Antibody side chains against a Paenibacillus helix-turn-helix protein

The target is an HTH cro/C1-type domain-containing protein from Paenibacillus: MTDREQVLLGKRIRDIRKARGYSQEHLAEISGFHYTYIGGLERAQKNVTLANLIKIASALEVGVYDLFEYTRISSTTDKKSSDIEKIMEVLIKLPTRDVKKIKDFVYNMFEDKI

The starting antibody Fv, numbered sequentially along each chain, is: VH: QVQLQQSDAELVKPGASVKISCKASGYLAIYFRSHWVKQKPEQGLEWIGYILFFNGYKKYNEKFKGKATLTADKSSSTAYMQLNSLTSEDSAVYFCKMRPVYYWGQGTTLTVSS VL: DIVMTQSQKFMSTSLGNRVSVTCKASQNIGKNLAWFQQKPGQSPKTLIYSATKRMSGVPDRFTGSGSGTDFTLTINNVQSEDLAEYFCQQYYGSLHTFGGGTKLEIK

Modelled complex:
């Protein structure tokens, strides 16, 4: 599972990079990494920290969530997973206070089933 | 939402320098690129260059190398563009805009008049 | 440099009509294109990014299409507030360029 997510992430980064017309060397230059790190990341040969993903997303001029699109698509092959993803997309856009209200509502509404 | 506030209009003499600011607000603003754009009446829009807040990486349109100098202060989320050796050809409205969020500042009018 | 050409400088239409603003790139830029609206005396406002993706808050009567070299901004059911100039911009690779703009007038 970890290796699968790393493969999907690396492929997504490569596709965004290529779509932008960037070489691995140019992406490395913008983001402040060595080009071998970019190459290794794209080939799923490196673990990546969230901090480093944010730098790569910034250099590609995308949001960090865009780097996970292939993982999201893969997880939406069934109806339940698809509905969960749609809920997450809404929650990400809400202030923390409103997300907490939704959490409390859901917990209270379904507490007899959890 | 990201909001971009630019410094006030400037009236300056030829040969002077000016520094235009663009303050960004919003979460993760330090991971944005600040782009700069020149607009003269009836001459359309020209891209000047960009700077990344988090590492100071810059890219210039060749036409503006030596004319424009881009800097950024990530502690205040403020990008700066200095224009040197001003001539009447530098009279324009200058915009900042941020990627990946695609928002524009309100513009800063520069008038170079003897 | 990648040259962006908007062949029509001026377009005129009536309320409720459909209009199409075109933009042509001198080389394949994929979907690395944005459309901006600029009303007189205002800063540009981004309508479309990635050739087809509408910005939040932009009415769905604005539609972007195309890929590669040929791009279109379509405005359905034109409203009086759509009186503006429309620019395309490419952002493929290191350098960015703008189209010359298309001024939309409403009779």
């Amino acid at each position: 599972m970890t290796d699968r997510e790393q493969v999907l992430l690396g492929k997504r980064i490569r596709d965004i990079r290529k779509a932008r017309g960037y070489s691995q060397e140019h992406l490395a230059e913008i983001s402040g990494f060595h080009y071998t790190y970019i190459g290794g990341l794209e080939r799923a040969q490196k673990n990546v920290t969230l901090a480093n993903l944010i730098k790569i997303a910034s250099a590609l001029e995308v949001g960090v969530y865009d780097l996970f699109e292939y993982t999201r698509i893969s997880s939406t092959t069934d109806k339940k997973s698809s509905d969960i993803e749609k809920i997450m997309e809404v929650l990400i856009k809400l202030p923390t206070r409103d997300v907490k209200k939704i959490k409390d509502f859901v917990y209270n509404m379904f507490e007899d089933k959890i | 939402q990201v909001q971009l506030q630019q410094s006030d209009a400037e009236l300056v003499k030829p040969g002077a320098s000016v520094k235009i600011s663009c303050k960004a607000s919003g979460y993760l603003a330090i991971y944005f690129r600040s782009h700069w754009v020149k607009q003269k009446p009836e001459q359309g829009l020209e891209w000047i260059g960009y700077i990344l807040f988090f590492n100071g990486y810059k890219k210039y349109n060749e036409k503006f190398k030596g004319k424009a100098t881009l800097t950024a202060d990530k502690s205040s989320s403020t990008a700066y563009m200095q224009l040197n050796s001003l001539t009447s050809e530098d009279s324009a409205v200058y915009f900042c805009k941020m990627r990946p969020v695609y928002y524009w500042g309100q513009g800063t009018t520069l008038t170079v008049s003897s | 440099d990648i040259v962006m050409t908007q062949s029509q400088k001026f377009m005129s239409t009536s309320l409720g009509n459909r209009v199409s603003v075109t933009c042509k790139a001198s080389q394949n830029i994929g979907k690395n294109l944005a459309w901006f609206q600029q009303k007189p005396g205002q800063s540009p406002k981004t309508l479309i990014y990635s050739a087809t993706k509408r910005m939040s808050g932009v009415p769905d009567r604005f539609t972007g299409s195309g890929s590669g070299t040929d791009f279109t901004l379509t405005i359905n059911n034109v409203q009086s507030e759509d009186l503006a100039e429309y620019f395309c911009q490419q952002y493929y690779g290191s350098l960015h360029t703008f189209g010359g703009g298309t001024k939309l007038e409403i009779k």

All structures and binding effects here are computed estimates that experiments would have to confirm.

Introducing proline in place of light Asn32 and tyrosine in place of light Ser94 is predicted to leave binding about intact. Hydrogen bonds to the target's Ala19 backbone and His26 disappear, but the proline rests on target Arg20 and the tyrosine on His26. Packing may offset the lost bonds. The starting design remains the current lead.

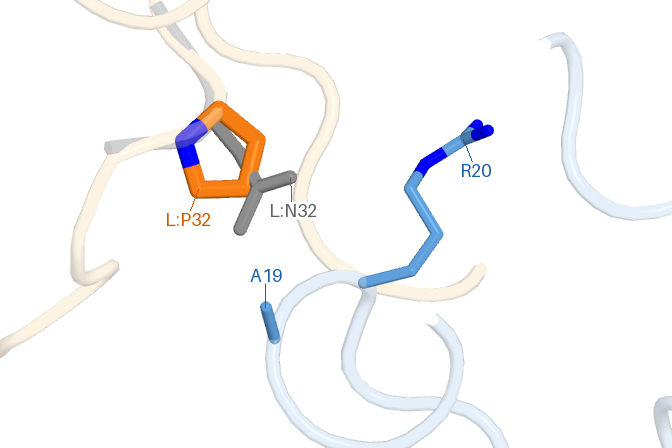
Proline in place of light Asn32 near target Ala19 and Arg20, with the old side chain gray, the new one orange and target residues blue. Only one of the repeated predictions is pictured each time, with dashes for its possible hydrogen bonds; a bond that most other predictions lack is treated as absent in the text.

The candidate with asparagine in place of light Gly93 is predicted to be far less able to bind. This CDR-L3 glycine makes a backbone-to-backbone hydrogen bond with target Arg20, and without it the complex cannot be placed reliably. A side chain may crowd this close approach or disfavor the loop's shape.

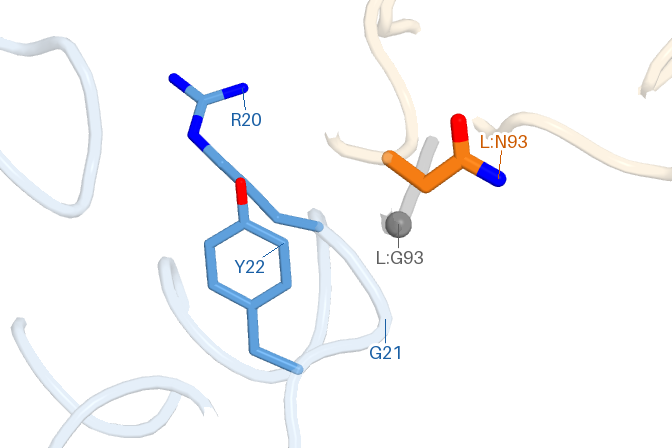
Asparagine in place of light Gly93, with target Arg20, Gly21 and Tyr22.

Incorporating glycine in place of heavy Tyr50 and serine in place of light Gly93 is expected to reduce affinity sharply. Tyr50 only grazes target Ile30, and again no dependable pose emerges. Even serine may be too much at light 93, though the heavy change could also be responsible.

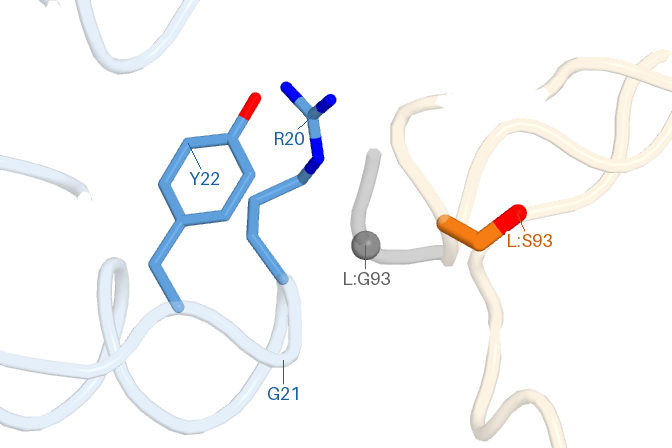
Serine in place of light Gly93, overlaid on the earlier pose with target Arg20, Gly21 and Tyr22.

Introducing tryptophan in place of heavy Tyr50 and arginine in place of light Tyr91 is predicted to lower binding greatly. Tyr91 lies against target Arg20, so an arginine there might be repelled. With two changes and no trustworthy pose, the cause stays open.

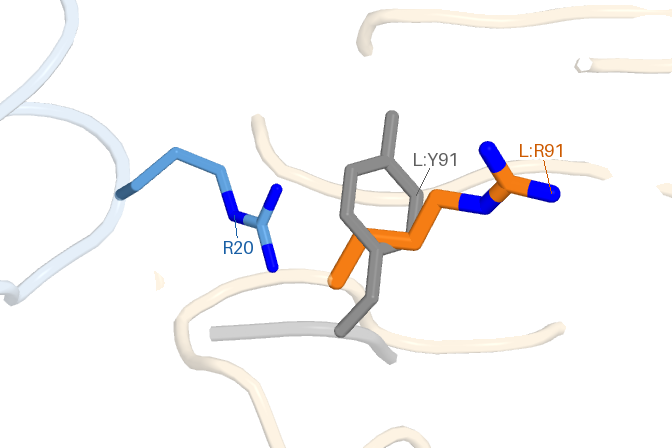
Arginine in place of light Tyr91, overlaid on the earlier pose with target Arg20.

The candidate with histidine in place of light Tyr91 is modelled as about equally able to bind. The smaller ring preserves both the packing and the backbone hydrogen bond with target Arg20, suggesting that tyrosine's hydroxyl is dispensable. The current lead stays.

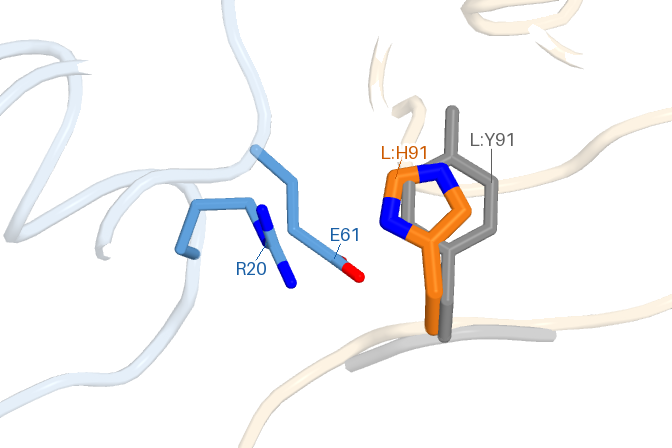
Histidine in place of light Tyr91, with target Arg20 and Glu61.

Incorporating lysine in place of light Tyr92 is expected to reduce affinity. The tyrosine covers target Arg20 and Gly21, whereas lysine only brushes them, and light Asn32 stops packing on Arg20 too. A flexible, positive side chain probably makes a poor substitute for a flat ring here.

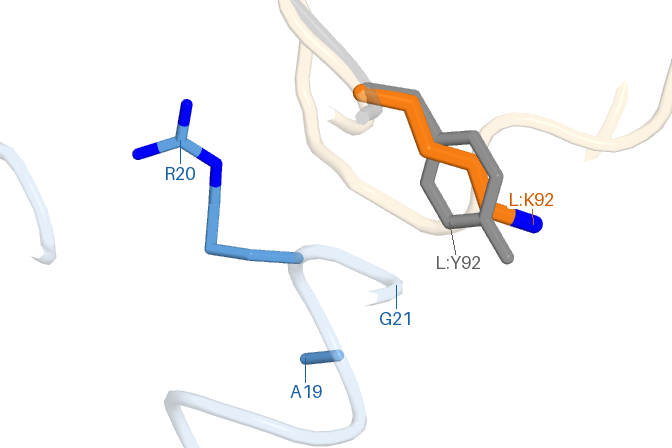
Lysine in place of light Tyr92, with target Ala19, Arg20 and Gly21.

Introducing glutamate in place of both heavy Ile30 and light Tyr91 is predicted to raise binding. Heavy 30 has no lasting target contact either way, and light Glu91 hardly touches target Arg20. Heavy Arg99 gains a hydrogen bond to the target's Glu61 backbone, while some packing elsewhere is lost. Negative charge near Arg20 may help, but the contacts do not clearly explain the gain. Both changes enter the current lead.

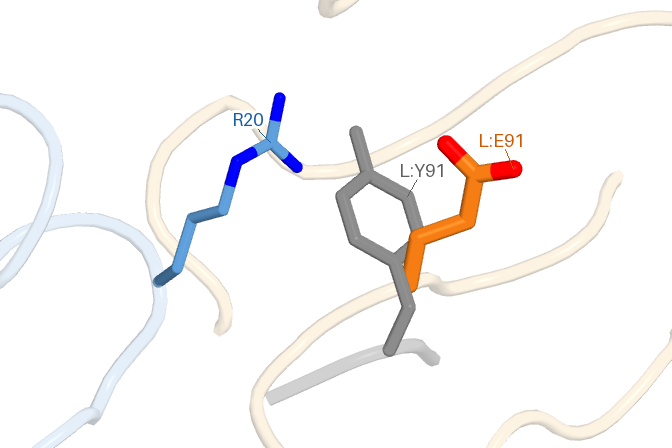
Glutamate in place of light Tyr91, with target Arg20.

The candidate with valine in place of heavy Tyr31 and tryptophan in place of light Tyr92 is predicted to be much less able to bind. Tryptophan still covers target Arg20 and Gly21. Valine, however, scarcely reaches target Ile54 and Ser58, where Tyr31 packs, and the backbone hydrogen bond to Ser58 goes. That makes the shortened CDR-H1 residue the likelier cause, though it is not tested alone.

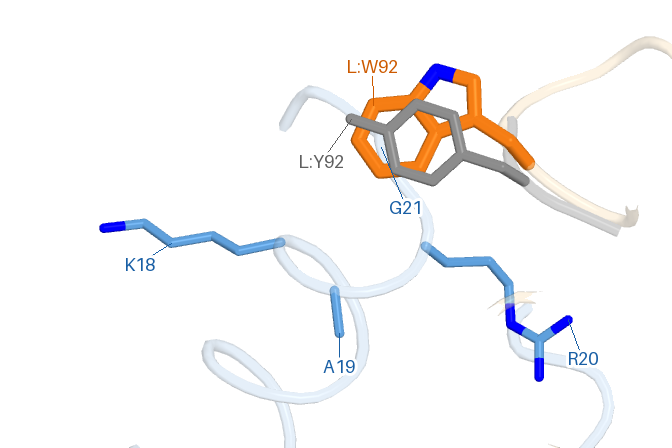
Tryptophan in place of light Tyr92, with target Lys18, Ala19, Arg20 and Gly21.

Incorporating phenylalanine in place of heavy Leu28 and glutamate in place of light Asn32 is expected to leave affinity about the same. Phenylalanine packs more fully on target Ile54, and glutamate trades a hydrogen bond to target Ala19 for a salt bridge with Arg20. Exposed salt bridges often gain little over contact with water. Neither change is kept.

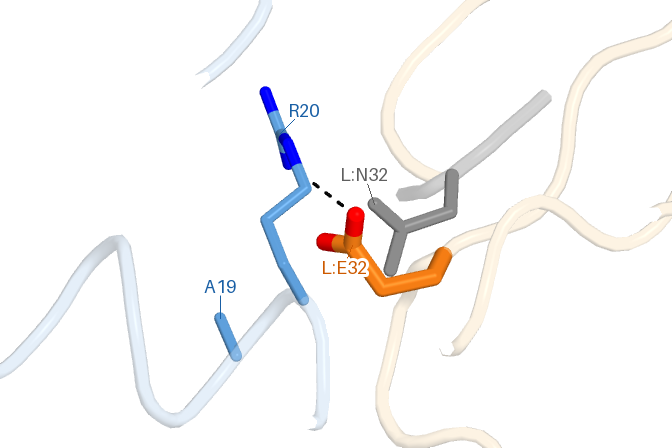
Glutamate in place of light Asn32, with target Ala19 and Arg20.

Introducing isoleucine in place of heavy Tyr57 is predicted to lower binding substantially. The CDR-H2 ring lies across target Glu29 and Ile30, which isoleucine barely reaches. Heavy His35, Phe54 and Asn55 also lose contacts, so the ring probably helps seat its neighbors.

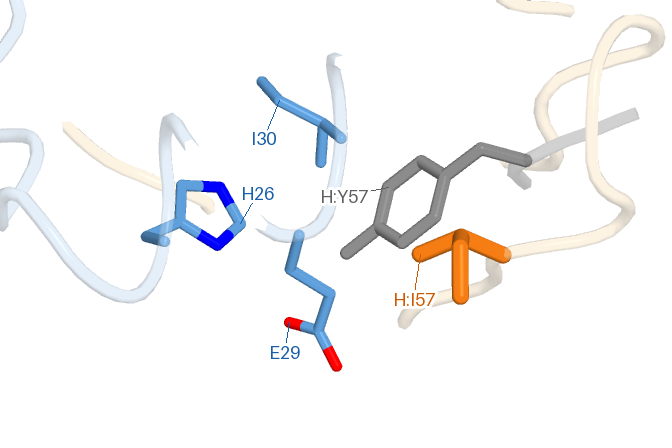
Isoleucine in place of heavy Tyr57, with target His26, Glu29 and Ile30.

The candidate with glutamate in place of heavy Arg99 is modelled as far less able to bind. This CDR-H3 arginine holds target Glu61 through a salt bridge, packing and a hydrogen bond to its backbone. Glutamate puts like charges together instead. The pose shifts, and heavy Arg33 and His35 lose their bonds to Glu61, consistent with repulsion disrupting the whole cluster.

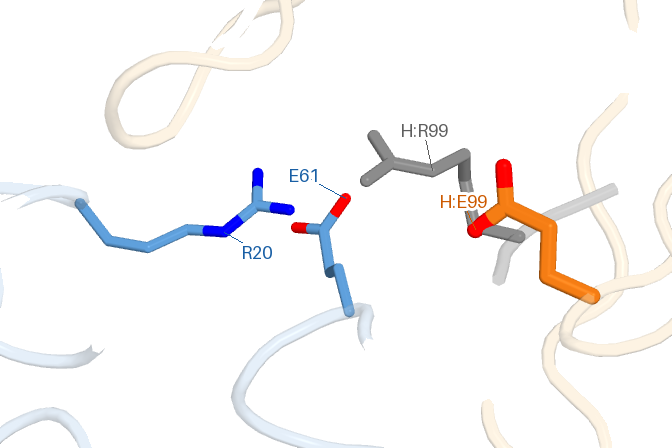
Glutamate in place of heavy Arg99, with target Arg20 and Glu61.

Incorporating asparagine in place of light Gly30 and arginine in place of light His96 is expected to boost affinity. Asparagine hydrogen-bonds to the target's Ala19 backbone, where glycine makes no steady contact. Arginine forms a salt bridge with target Glu61, which histidine only skims. Heavy Tyr57 and light Asn32 also gain hydrogen bonds, to target Glu29 and Arg20 respectively. Either change could be responsible, and both join the current lead.

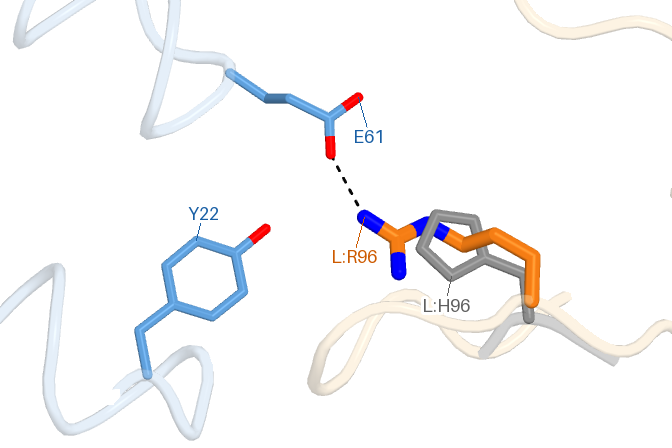
Arginine in place of light His96, with target Tyr22 and Glu61.

Introducing histidine in place of heavy Asn55 and tryptophan in place of heavy Arg99 is predicted to lower binding steeply. Histidine keeps the hydrogen bond to the target's Ile30 backbone and adds one to Gly32. Tryptophan packs on target Ser58, Glu61 and Val62 but gives up arginine's polar bonds. Bulk probably cannot replace positive charge here, although the two changes are not separated.

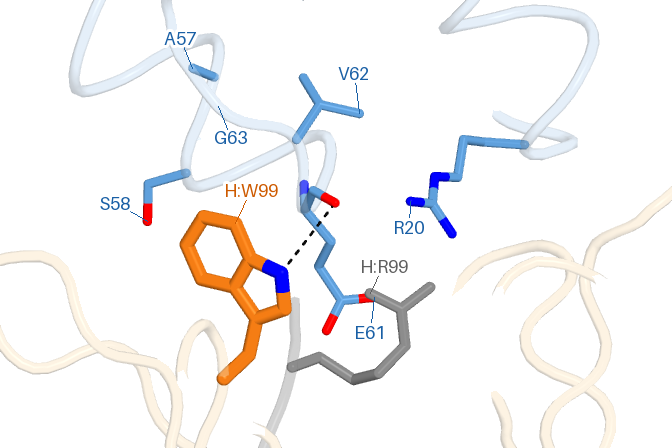
Tryptophan in place of heavy Arg99, with target Arg20, Ala57, Ser58, Glu61, Val62 and Gly63.

The candidate with valine in place of heavy Arg33 is predicted to be better able to bind. It gives up a salt bridge with target Glu61 and a hydrogen bond to the Ala59 backbone, yet still packs on Glu61. Heavy Leu52 now settles on target Ile30 and Ala59, and heavy Pro100 shifts from Glu61 toward Gly63. With heavy Arg99 and light Arg96 already serving Glu61, a third arginine may only add crowding and repulsion. Valine enters the current lead.

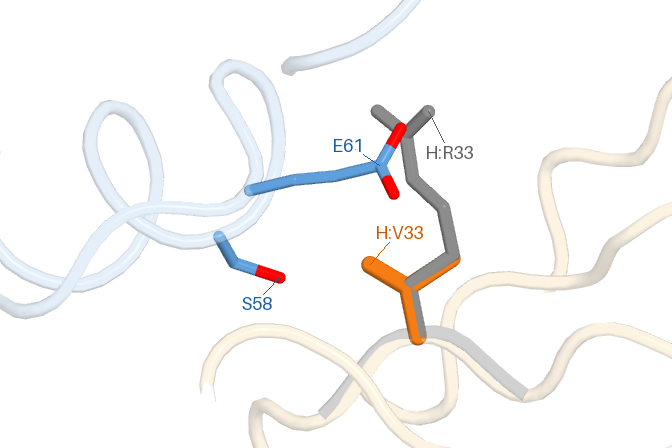
Valine in place of heavy Arg33, with target Ser58 and Glu61.

Incorporating phenylalanine in place of heavy Tyr57 and leucine in place of light Arg96 is expected to reduce affinity severely. Phenylalanine keeps the ring packing but cannot hydrogen-bond to target Glu29. Leucine loses the salt bridge and all steady target contact, and light Ser94 releases target His26. The missing charge is a plausible cause, but the hydroxyl may matter too.

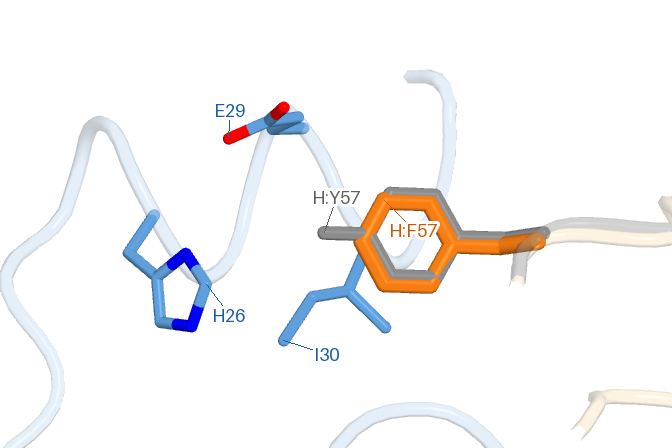
Phenylalanine in place of heavy Tyr57, with target His26, Glu29 and Ile30.

Introducing tyrosine in place of heavy Phe54 and asparagine in place of light Ser94 is predicted to leave binding roughly intact. Tyrosine keeps the packing on target Ser31, Lys55 and Ser58 and adds a hydrogen bond to the Ser31 backbone. Asparagine retains the bond to target His26 and touches Tyr22. Heavy Tyr57 loses its bond to target Glu29, perhaps cancelling these gains. Neither change is kept.

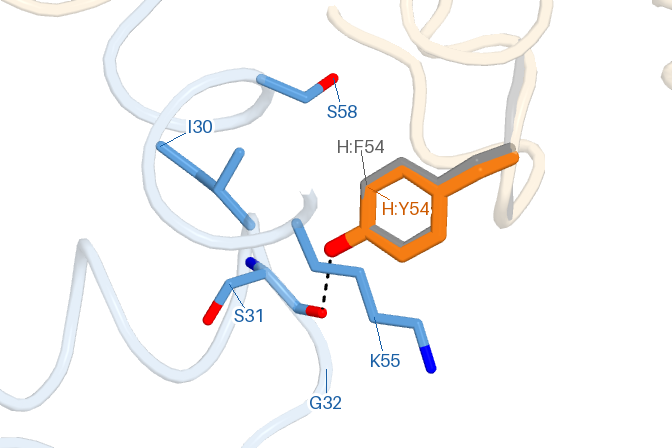
Tyrosine in place of heavy Phe54, with target Ile30, Ser31, Gly32, Lys55 and Ser58.

The best design overall carries heavy Glu30 and Val33 with light Asn30, Glu91 and Arg96. Its interface is confidently modelled, and it is predicted to bind far better than the start: VH: QVQLQQSDAELVKPGASVKISCKASGYLAEYFVSHWVKQKPEQGLEWIGYILFFNGYKKYNEKFKGKATLTADKSSSTAYMQLNSLTSEDSAVYFCKMRPVYYWGQGTTLTVSS VL: DIVMTQSQKFMSTSLGNRVSVTCKASQNINKNLAWFQQKPGQSPKTLIYSATKRMSGVPDRFTGSGSGTDFTLTINNVQSEDLAEYFCQQEYGSLRTFGGGTKLEIK

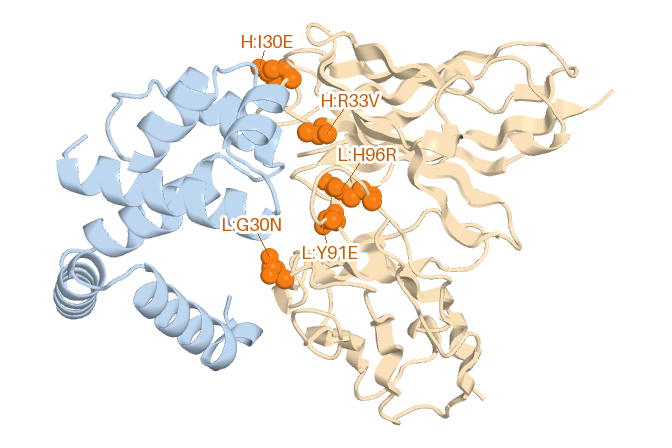
The final complex, with the target pale blue, the antibody pale orange and side chains that differ from the start as orange spheres.

The predictions favor positive charge at target Glu61, supplied by heavy Arg99 and light Arg96 and supported by a hydrogen bond from heavy His35. Once those are present, a compact valine suits heavy 33 better than another arginine. Against the target's helices, they favor aromatic rings: heavy Tyr31 on Ile54, phenylalanine or tyrosine at heavy 54 on Ser31, Lys55 and Ser58, and heavy Tyr57 on Glu29 and Ile30.

Around target Ala19, Arg20 and Gly21, the favored arrangement is a ring at light 92, glycine at light 93 and hydrogen bonds to the target backbone, including one from light Asn30. Light 32 and 94 appear more tolerant, and light 91 accepts histidine or glutamate. The predictions argue against a side chain at light 93, lysine at light 92, loss of the heavy 57 ring and negative charge at heavy 99. Less certainly, they also disfavor arginine at light 91, a small residue at heavy 31 and hydrophobic substitutes for the two arginines that hold Glu61.